# Mutating a nanobody against a GNAT acetyltransferase domain protein

The target is an acetyltransferase (GNAT) domain-containing protein from Bacteroidota, possibly a single domain of it. The binder is a 117-residue nanobody.

Target sequence: MSLTIQQVPLEIIWQVRQEVMYPEHTIEQVKLEDDALGRHLGLFAAGELRSVISLFQQGDSLQFRKFATLLPHQGKGFGKHLLQEVFAQAKADGLATIWCNARTAAAPLYQQFGMVPIGETWQQHGHQFVKMQVTL

Starting nanobody: QVQLQESGGGLVQPGGSLRLSCAASGFTSRFGMFRWYRQAPGEEREFVAFILSLGGFTNYADSVKGRFTISRDNGKNTLYLQMNSLKPEDTAVYFCVASRLSRGESWGQGTQVTVSS

Predicted starting complex, target first:
Amino acid sequence: MSLTIQQVPLEIIWQVRQEVMYPEHTIEQVKLEDDALGRHLGLFAAGELRSVISLFQQGDSLQFRKFATLLPHQGKGFGKHLLQEVFAQAKADGLATIWCNARTAAAPLYQQFGMVPIGETWQQHGHQFVKMQVTL
Amino acid sequence: QVQLQESGGGLVQPGGSLRLSCAASGFTSRFGMFRWYRQAPGEEREFVAFILSLGGFTNYADSVKGRFTISRDNGKNTLYLQMNSLKPEDTAVYFCVASRLSRGESWGQGTQVTVSS
């Protein structure tokens, strides 16, 4: 079984966000203001989409957002594989930091990549969040 | 409710070509993608290819990449699978599927493709 990562169109990205993260929202409501400036990646297994992530670079800093694995394929390591490749490429590109605004429930995964919480937690839409960051 | 009907299957020699069609009717605008799956006797259904409803992005299973092409006729709600360089291992019932990415799907009845000398 081959795993491949490639840029995907925003149409895929918005559908994944809506289906996985925000099933009660419209497609318009899941769009980010800066989506056109981002790099949007999908991980494919045997040709089928498994996970997506949206990347936004500002200088030497890389933010990732809306990291999601399709519901039938969760818990099988696809998300972790995609994130491993994101980190490897960022390091190869000489970037200084990777960060995200993480749900605290996801923090253990990001800590495996060396990310640490920065600052205070906050509440948003029924979930607790914290900024997480790693210096590369 | 979406209804899907495949056609274009048949018997073909190795190295030959077939073009499958899938006619879609009903309310299809809620689906984000169309797919082809196949099932050989005694085996589980296998992904073949997909195409997005908008934008036309496609992808393929490794076993068919370079030989098969998925496409749509946007004006006629018809999905196609062009199959070239066919091999005996391509023998299966082929299904078209309309779906969202991970939720909700409608399946056609299938069309038999047999690749045999």
């Amino acid at each position: 079984m081959s795993l491949t990562i490639q840029q995907v169109p925003l149409e895929i990205i918005w559908q994944v966000r809506q289906e996985v993260m925000y099933p009660e929202h419209t497609i318009e409501q899941v769009k980010l203001e800066d989506d056109a400036l981002g790099r949007h990646l999908g991980l494919f297994a045997a040709g089928e989409l498994r996970s997506v992530i949206s990347l936004f670079q500002q200088g030497d800093s890389l933010q990732f957002r809306k990291f999601a694995t399709l519901l039938p394929h969760q818990g099988k390591g696809f998300g972790k594989h995609l994130l491993q490749e994101v980190f490897a490429q960022a390091k190869a590109d000489g970037l200084a930091t990777i960060w995200c605004n993480a749900r605290t429930a996801a923090a253990p995964l990001y800590q495996q990549f060396g990310m640490v919480p920065i600052g205070e937690t906050w509440q948003q839409h029924g979930h607790q969040f914290v900024k997480m960051q790693v210096t590369l | 409710q979406v209804q899907l009907q495949e056609s274009g299957g048949g018997l073909v020699q190795p190295g030959g070509s077939l073009r499958l069609s899938c006619a879609a009717s009903g309310f299809t605008s809620r689906f984000g993608m169309f797919r082809w799956y196949r099932q050989a006797p005694g085996e589980e259904r296998e992904f073949v290819a997909f195409i997005l409803s908008l934008g036309g992005f496609t992808n393929y299973a490794d076993s068919v990449k370079g030989r098969f092409t998925i496409s749509r006729d946007n004006g006629k709600n018809t999905l196609y699978l062009q199959m070239n360089s066919l091999k005996p291992e391509d023998t299966a019932v082929y299904f078209c599927v309309a779906s969202r990415l991970s939720r909700g799907e409608s399946w056609g009845q299938g069309t038999q493709v047999t690749v045999s000398s």

The site on the target includes a helical stretch from E11 to E19, the strand residues F44 and E48, and loop residues such as P9 and G47. Numbering is sequential along each chain and follows no antibody scheme.

Every structure and binding outcome here is a computed prediction, and none comes from an experiment. Each step mutates the baseline, meaning the best design so far.

## Step 1: G104D

Problem: Is the G104D variant predicted to bind less well than the starting design?

Solution: No, it is predicted to bind better, and it becomes the baseline. Neither glycine nor aspartate at this CDR3 position makes steady contact with the target. Binder L101 gains packing against target E19, so the benefit may be indirect, through the shape of the loop.

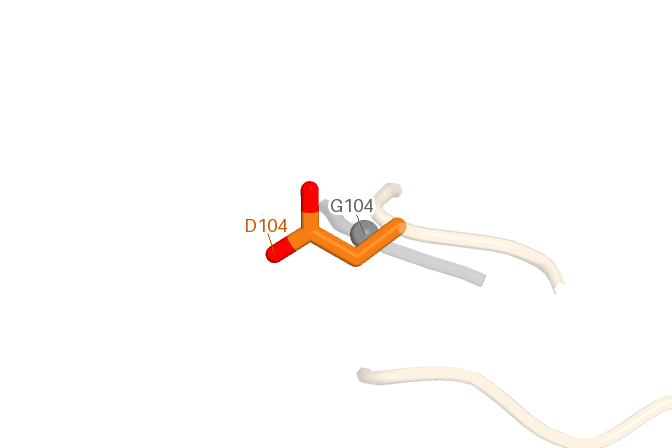
G104D, with the old side chain gray and the new one orange; target residues, blue in other close-ups, are too distant to appear. Throughout, dashed lines are the polar contacts of just the one model drawn; the description keeps to bonds found in a majority of the models.

## Step 2: F57D

Problem: What happens to predicted binding with F57D?

Solution: It gets much weaker. In the baseline, F57 of CDR2 rests against target P9, I12 and F44, whereas the variant cannot be placed with confidence. A charged carboxylate probably suits this nonpolar patch poorly.

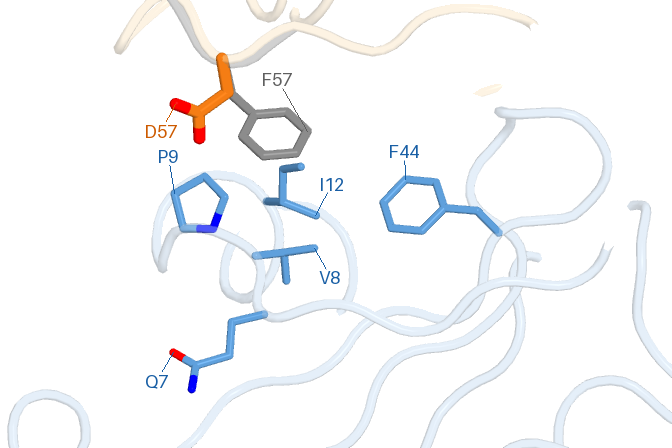
F57D laid onto the baseline pose, near target P9, I12 and F44.

## Step 3: F34M/L52Y

Problem: Is modelled binding better after F34M/L52Y, or not?

Solution: Far better, and both mutations are carried forward. In CDR2, L52 packs against target I12, while the larger Y52 also reaches E11. Position 34 in CDR1 has no steady target contact before or after. Elsewhere, binder R103 gains packing against target E19 as R100 and L101 lose theirs, and binder S102 leaves target P72. The tyrosine's wider reach is a plausible cause, but the two mutations are not separated here.

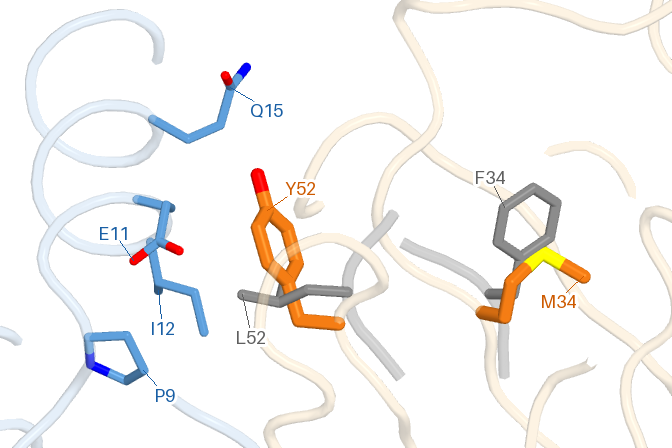
F34M/L52Y, with target P9, E11, I12 and Q15.

## Step 4: F57L

Problem: Which is predicted to bind more tightly, the F57L variant or the baseline?

Solution: The baseline, by a wide margin. Replacing the ring that lies on target P9, I12 and F44 leaves no reliable pose. Leucine is also nonpolar, so the patch seems to need phenylalanine's size or flat shape as well.

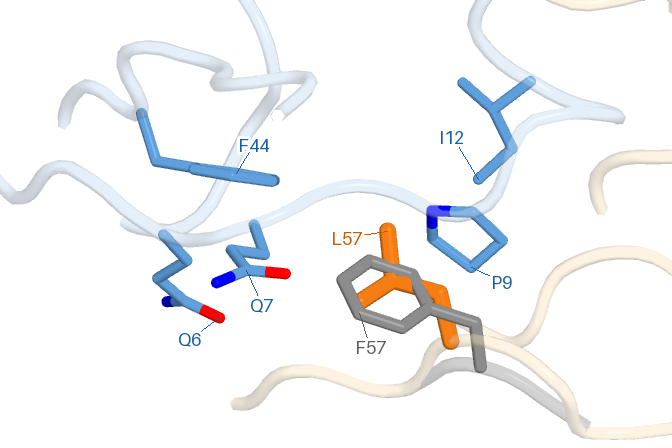
F57L beside target P9, I12 and F44.

## Step 5: F50S

Problem: Is the F50S variant expected to bind less well than the baseline?

Solution: Yes, far less well. F50 in CDR2 packs against target F44, while serine makes no steady contact. Binder N59 moves against F44 but loses its hydrogen bond to the backbone of target G47, and CDR3 packing shifts too. These adjustments apparently cannot replace the missing ring.

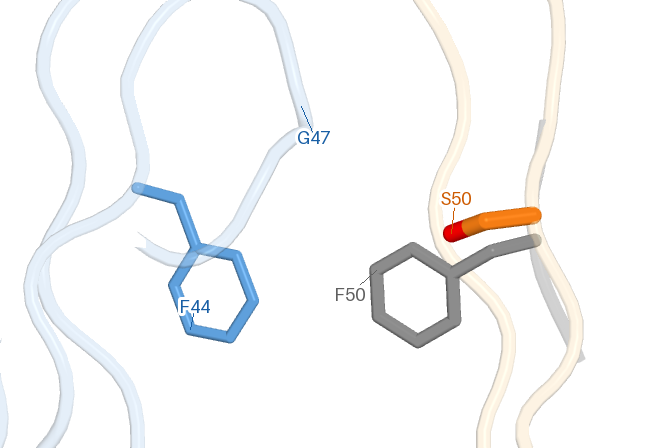
F50S, with target F44 and G47.

## Step 6: Y52F/L101T

Problem: What happens to computed binding if we go with Y52F/L101T?

Solution: It weakens sharply. In the baseline, Y52 lies against target E11 and I12, while L101 of CDR3 covers target Q15 and V16 and hydrogen-bonds through its backbone to E19. The variant has no dependable pose. The lost tyrosine hydroxyl, the smaller and more polar threonine, or both could be responsible.

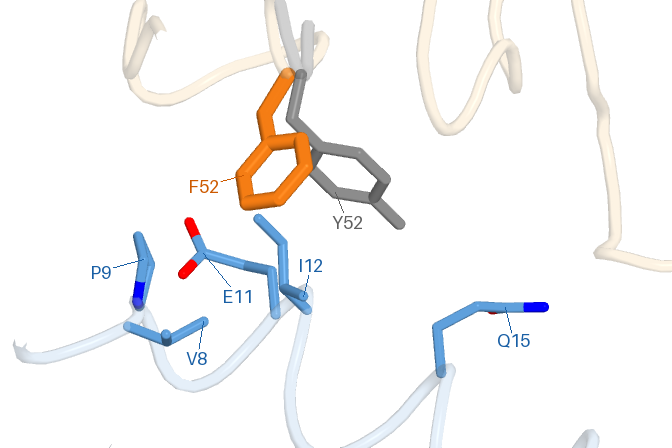
Y52F from this pair, laid onto the baseline pose near target E11, I12 and Q15.

## Step 7: R35L

Problem: Is predicted binding better after R35L, or not?

Solution: It is not; it is much worse. R35 in CDR1 forms a salt bridge with target E48, and with leucine no convincing complex emerges. A shorter, uncharged side chain probably leaves that carboxylate without its countercharge.

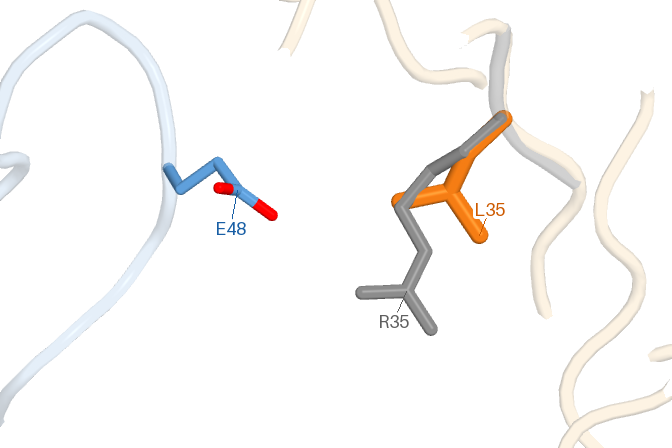
R35L laid onto the baseline pose, with target E48.

## Step 8: F50W/Y52H

Problem: Between F50W/Y52H and the baseline, which is modelled to bind more tightly?

Solution: The baseline, by far. Its F50 meets target F44 and its Y52 meets target E11 and I12, while the variant's placement is uncertain. Tryptophan may be too bulky, or histidine may cover the helix less well, but neither can be blamed alone.

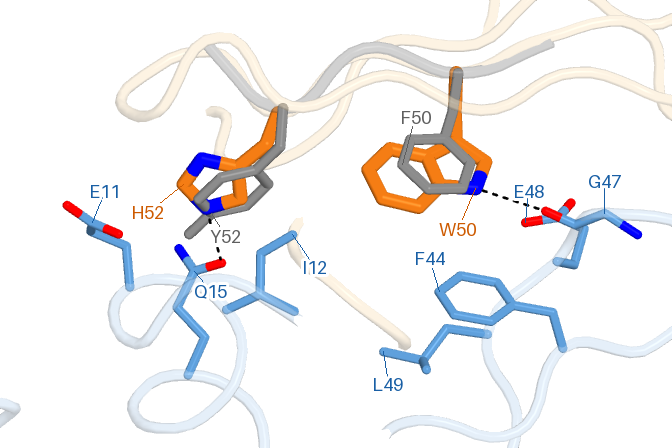
F50W/Y52H among target E11, I12, F44 and G47.

## Step 9: L54V/S102R

Problem: Is the L54V/S102R variant predicted to bind less well than the baseline?

Solution: Yes, much less well, and it lacks a trustworthy pose. L54 in CDR2 has no steady target contact, whereas S102 in CDR3 hydrogen-bonds to target E19 through both backbone and side chain. That makes S102R the likelier cause, though this pair cannot establish it.

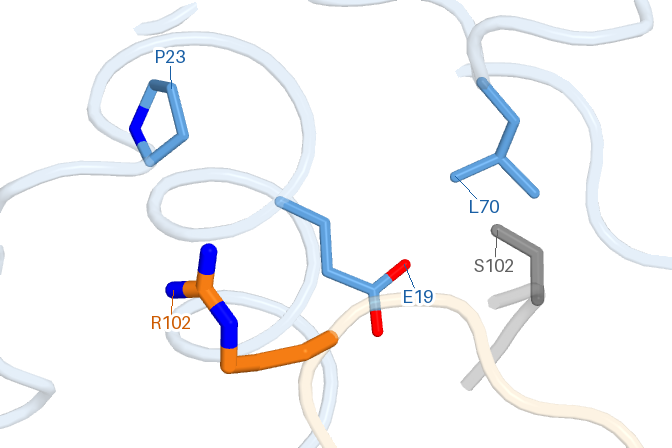
S102R from this pair, laid onto the baseline pose near target E19, P23 and L70.

## Step 10: L101I

Problem: What happens to modelled binding with L101I?

Solution: It is roughly unchanged, and the baseline keeps leucine. Isoleucine preserves the packing against target Q15 and V16 and the backbone hydrogen bond to E19. It also reaches target I12, without evident benefit. The two equally sized nonpolar side chains appear to do the same job.

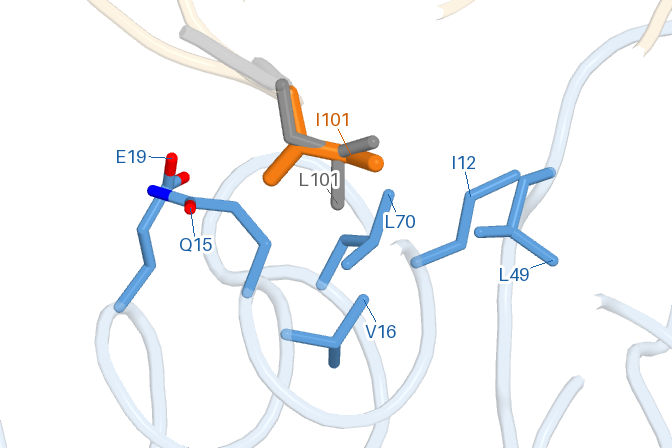
L101I, with target I12, Q15, V16 and E19.

## Step 11: F57D

Problem: Now that the baseline carries F34M/L52Y, is computed binding better after F57D, or not?

Solution: No, it is again far worse. The ring that covers target P9, I12 and F44 is gone, and the variant finds no clear placement. The broader contact at binder position 52 evidently does not compensate.

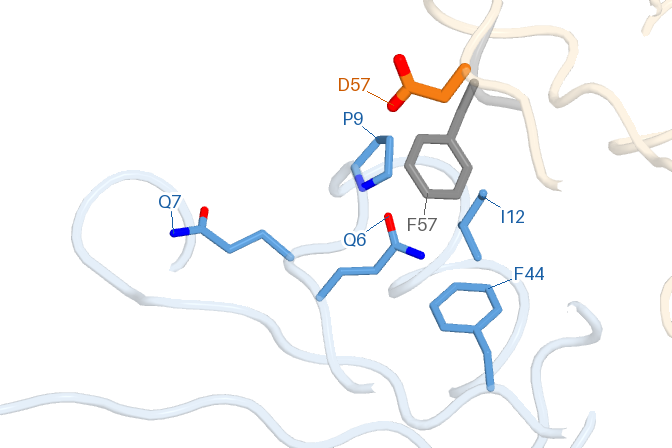
F57D laid onto the current baseline's pose, near target Q6, P9, I12 and F44.

## Step 12: M34Y/L54I

Problem: Which is expected to bind more tightly, M34Y/L54I or the baseline?

Solution: The baseline is. Binder position 34 still has no steady target contact. I54 grazes target E11, where L54 makes no lasting contact, and binder Y52 gains a hydrogen bond to the backbone of E11. These added contacts do not explain the decline.

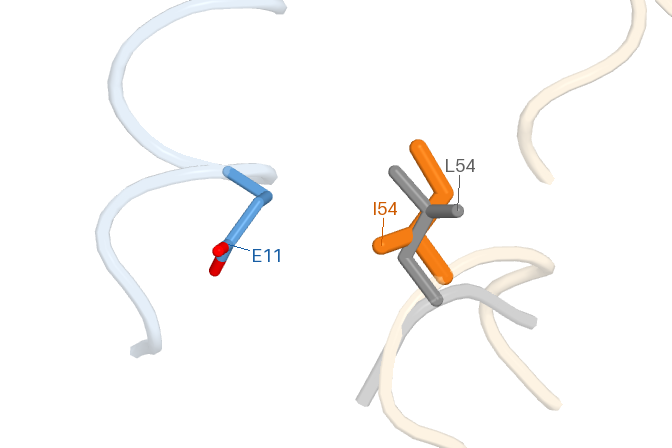
L54I from this pair, beside target E11.

## Step 13: L101N

Problem: Is the L101N variant modelled to bind less well than the baseline?

Solution: Yes, far less well. Leucine lies against target Q15 and V16, but asparagine yields no reliable complex. Since isoleucine is tolerated and asparagine is only somewhat smaller, polarity is the likely difficulty.

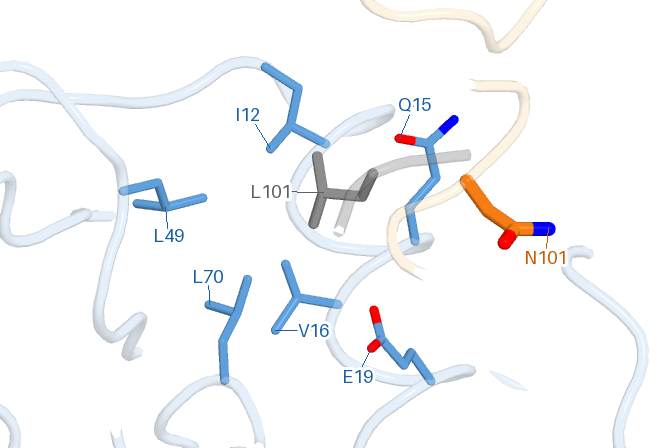
L101N, with target Q15, V16 and E19.

## Step 14: R100E

Problem: What happens to predicted binding if we go with R100E?

Solution: It drops steeply. R100 in CDR3 hydrogen-bonds to target Q18 and forms a salt bridge with E19, while the variant cannot be confidently positioned. Reversing the charge probably turns attraction to E19 into repulsion.

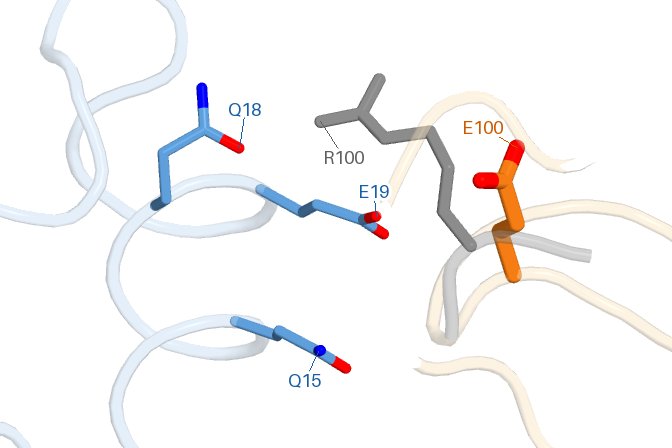
R100E near target Q15, Q18 and E19.

## Step 15: Y52F

Problem: Is modelled binding better after Y52F alone, or not?

Solution: No, it is much worse. Phenylalanine packs against target E11 and I12 as tyrosine does, so the contacts offer no explanation. The hydroxyl seems to matter, perhaps because a polar tip suits the surroundings of E11. This mutation could account for the loss in step 6, leaving the effect of L101T unknown.

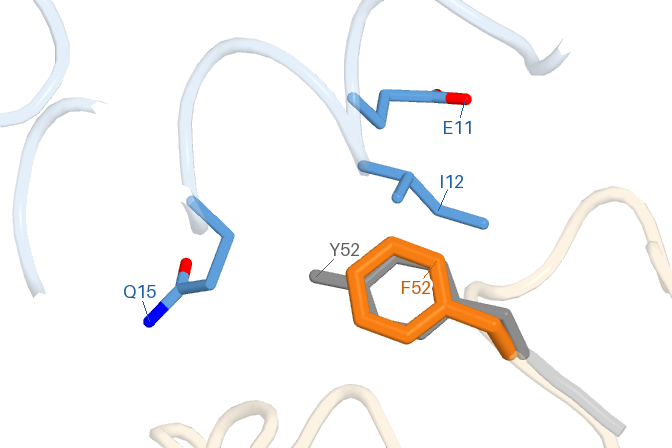
Y52F, with target E11, I12 and Q15.

## Step 16: N59D

Problem: Between N59D and the baseline, which is predicted to bind more tightly?

Solution: The baseline, by a long way. N59 in CDR2 sits against target G47 and hydrogen-bonds to its backbone, whereas the variant has no settled pose. Aspartate has a similar shape but lacks the amide's hydrogen-bond donor, and its charge may be unwelcome near target E48.

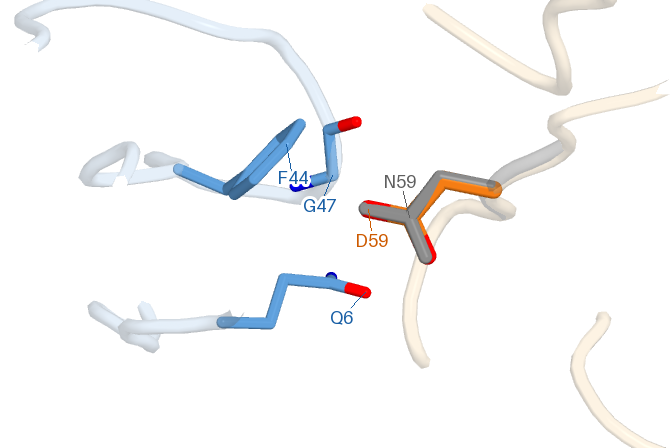
N59D laid onto the baseline pose, with target Q6, F44 and G47.

## Step 17: S102R

Problem: Is the variant with S102R alone expected to bind less well than the baseline?

Solution: Yes, far less well. Serine holds target E19 with backbone and side-chain hydrogen bonds, while arginine gives no credible pose despite its complementary charge. It may be too long for this spot. S102R is thus enough to account for step 9 without L54V.

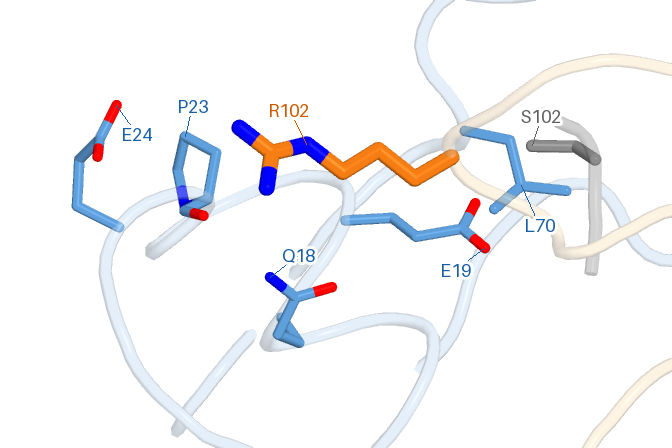
S102R laid onto the baseline pose, near target E19, P23, E24 and L70.

## Step 18: F50T/Y52T

Problem: What happens to computed binding with F50T/Y52T?

Solution: It becomes much weaker. The baseline's two rings cover target F44, E11 and I12, and with threonines the placement is uncertain. Short side chains probably cannot span these gaps, although each mutation's share is unknown.

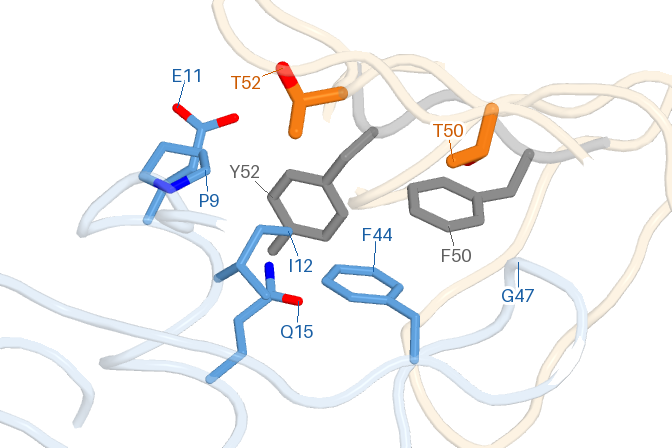
F50T/Y52T, with target E11, I12 and F44.

## The resulting design: F34M/L52Y/G104D

The best design overall comes from step 3 and is predicted to bind far better than the start. Its interface is modelled with moderate confidence.

Final nanobody: QVQLQESGGGLVQPGGSLRLSCAASGFTSRFGMMRWYRQAPGEEREFVAFIYSLGGFTNYADSVKGRFTISRDNGKNTLYLQMNSLKPEDTAVYFCVASRLSRDESWGQGTQVTVSS

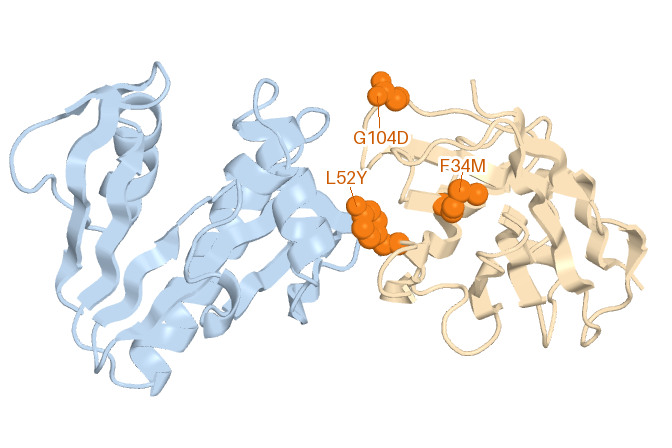
The whole final complex, with the target pale blue, the binder pale orange and the side chains of F34M/L52Y/G104D as orange spheres.

## What does this target want from a binder?

The predictions favor aromatic CDR2 side chains over the target's nonpolar patch: F50 on target F44, F57 on target P9, I12 and F44, and Y52, hydroxyl included, on target E11 and I12. At binder position 101, either leucine or isoleucine suits target Q15 and V16.

Around this core, they favor well-matched polar partners. Binder R35 pairs with target E48, binder R100 and the small S102 engage target E19, and the amide of binder N59 meets the backbone of target G47. Framework residues Y37, F47 and D62, along with R103 in CDR3, also contact the target but are untested. Binder D104 is favored without a steady contact, while M34's own contribution is unknown.

The predictions argue against shrinking the CDR2 rings, removing the charge at binder position 35, or placing acids at 57, 59 or 100, asparagine at 101 or arginine at 102. Even mutations that look conservative, such as Y52F and N59D, carry a large predicted cost.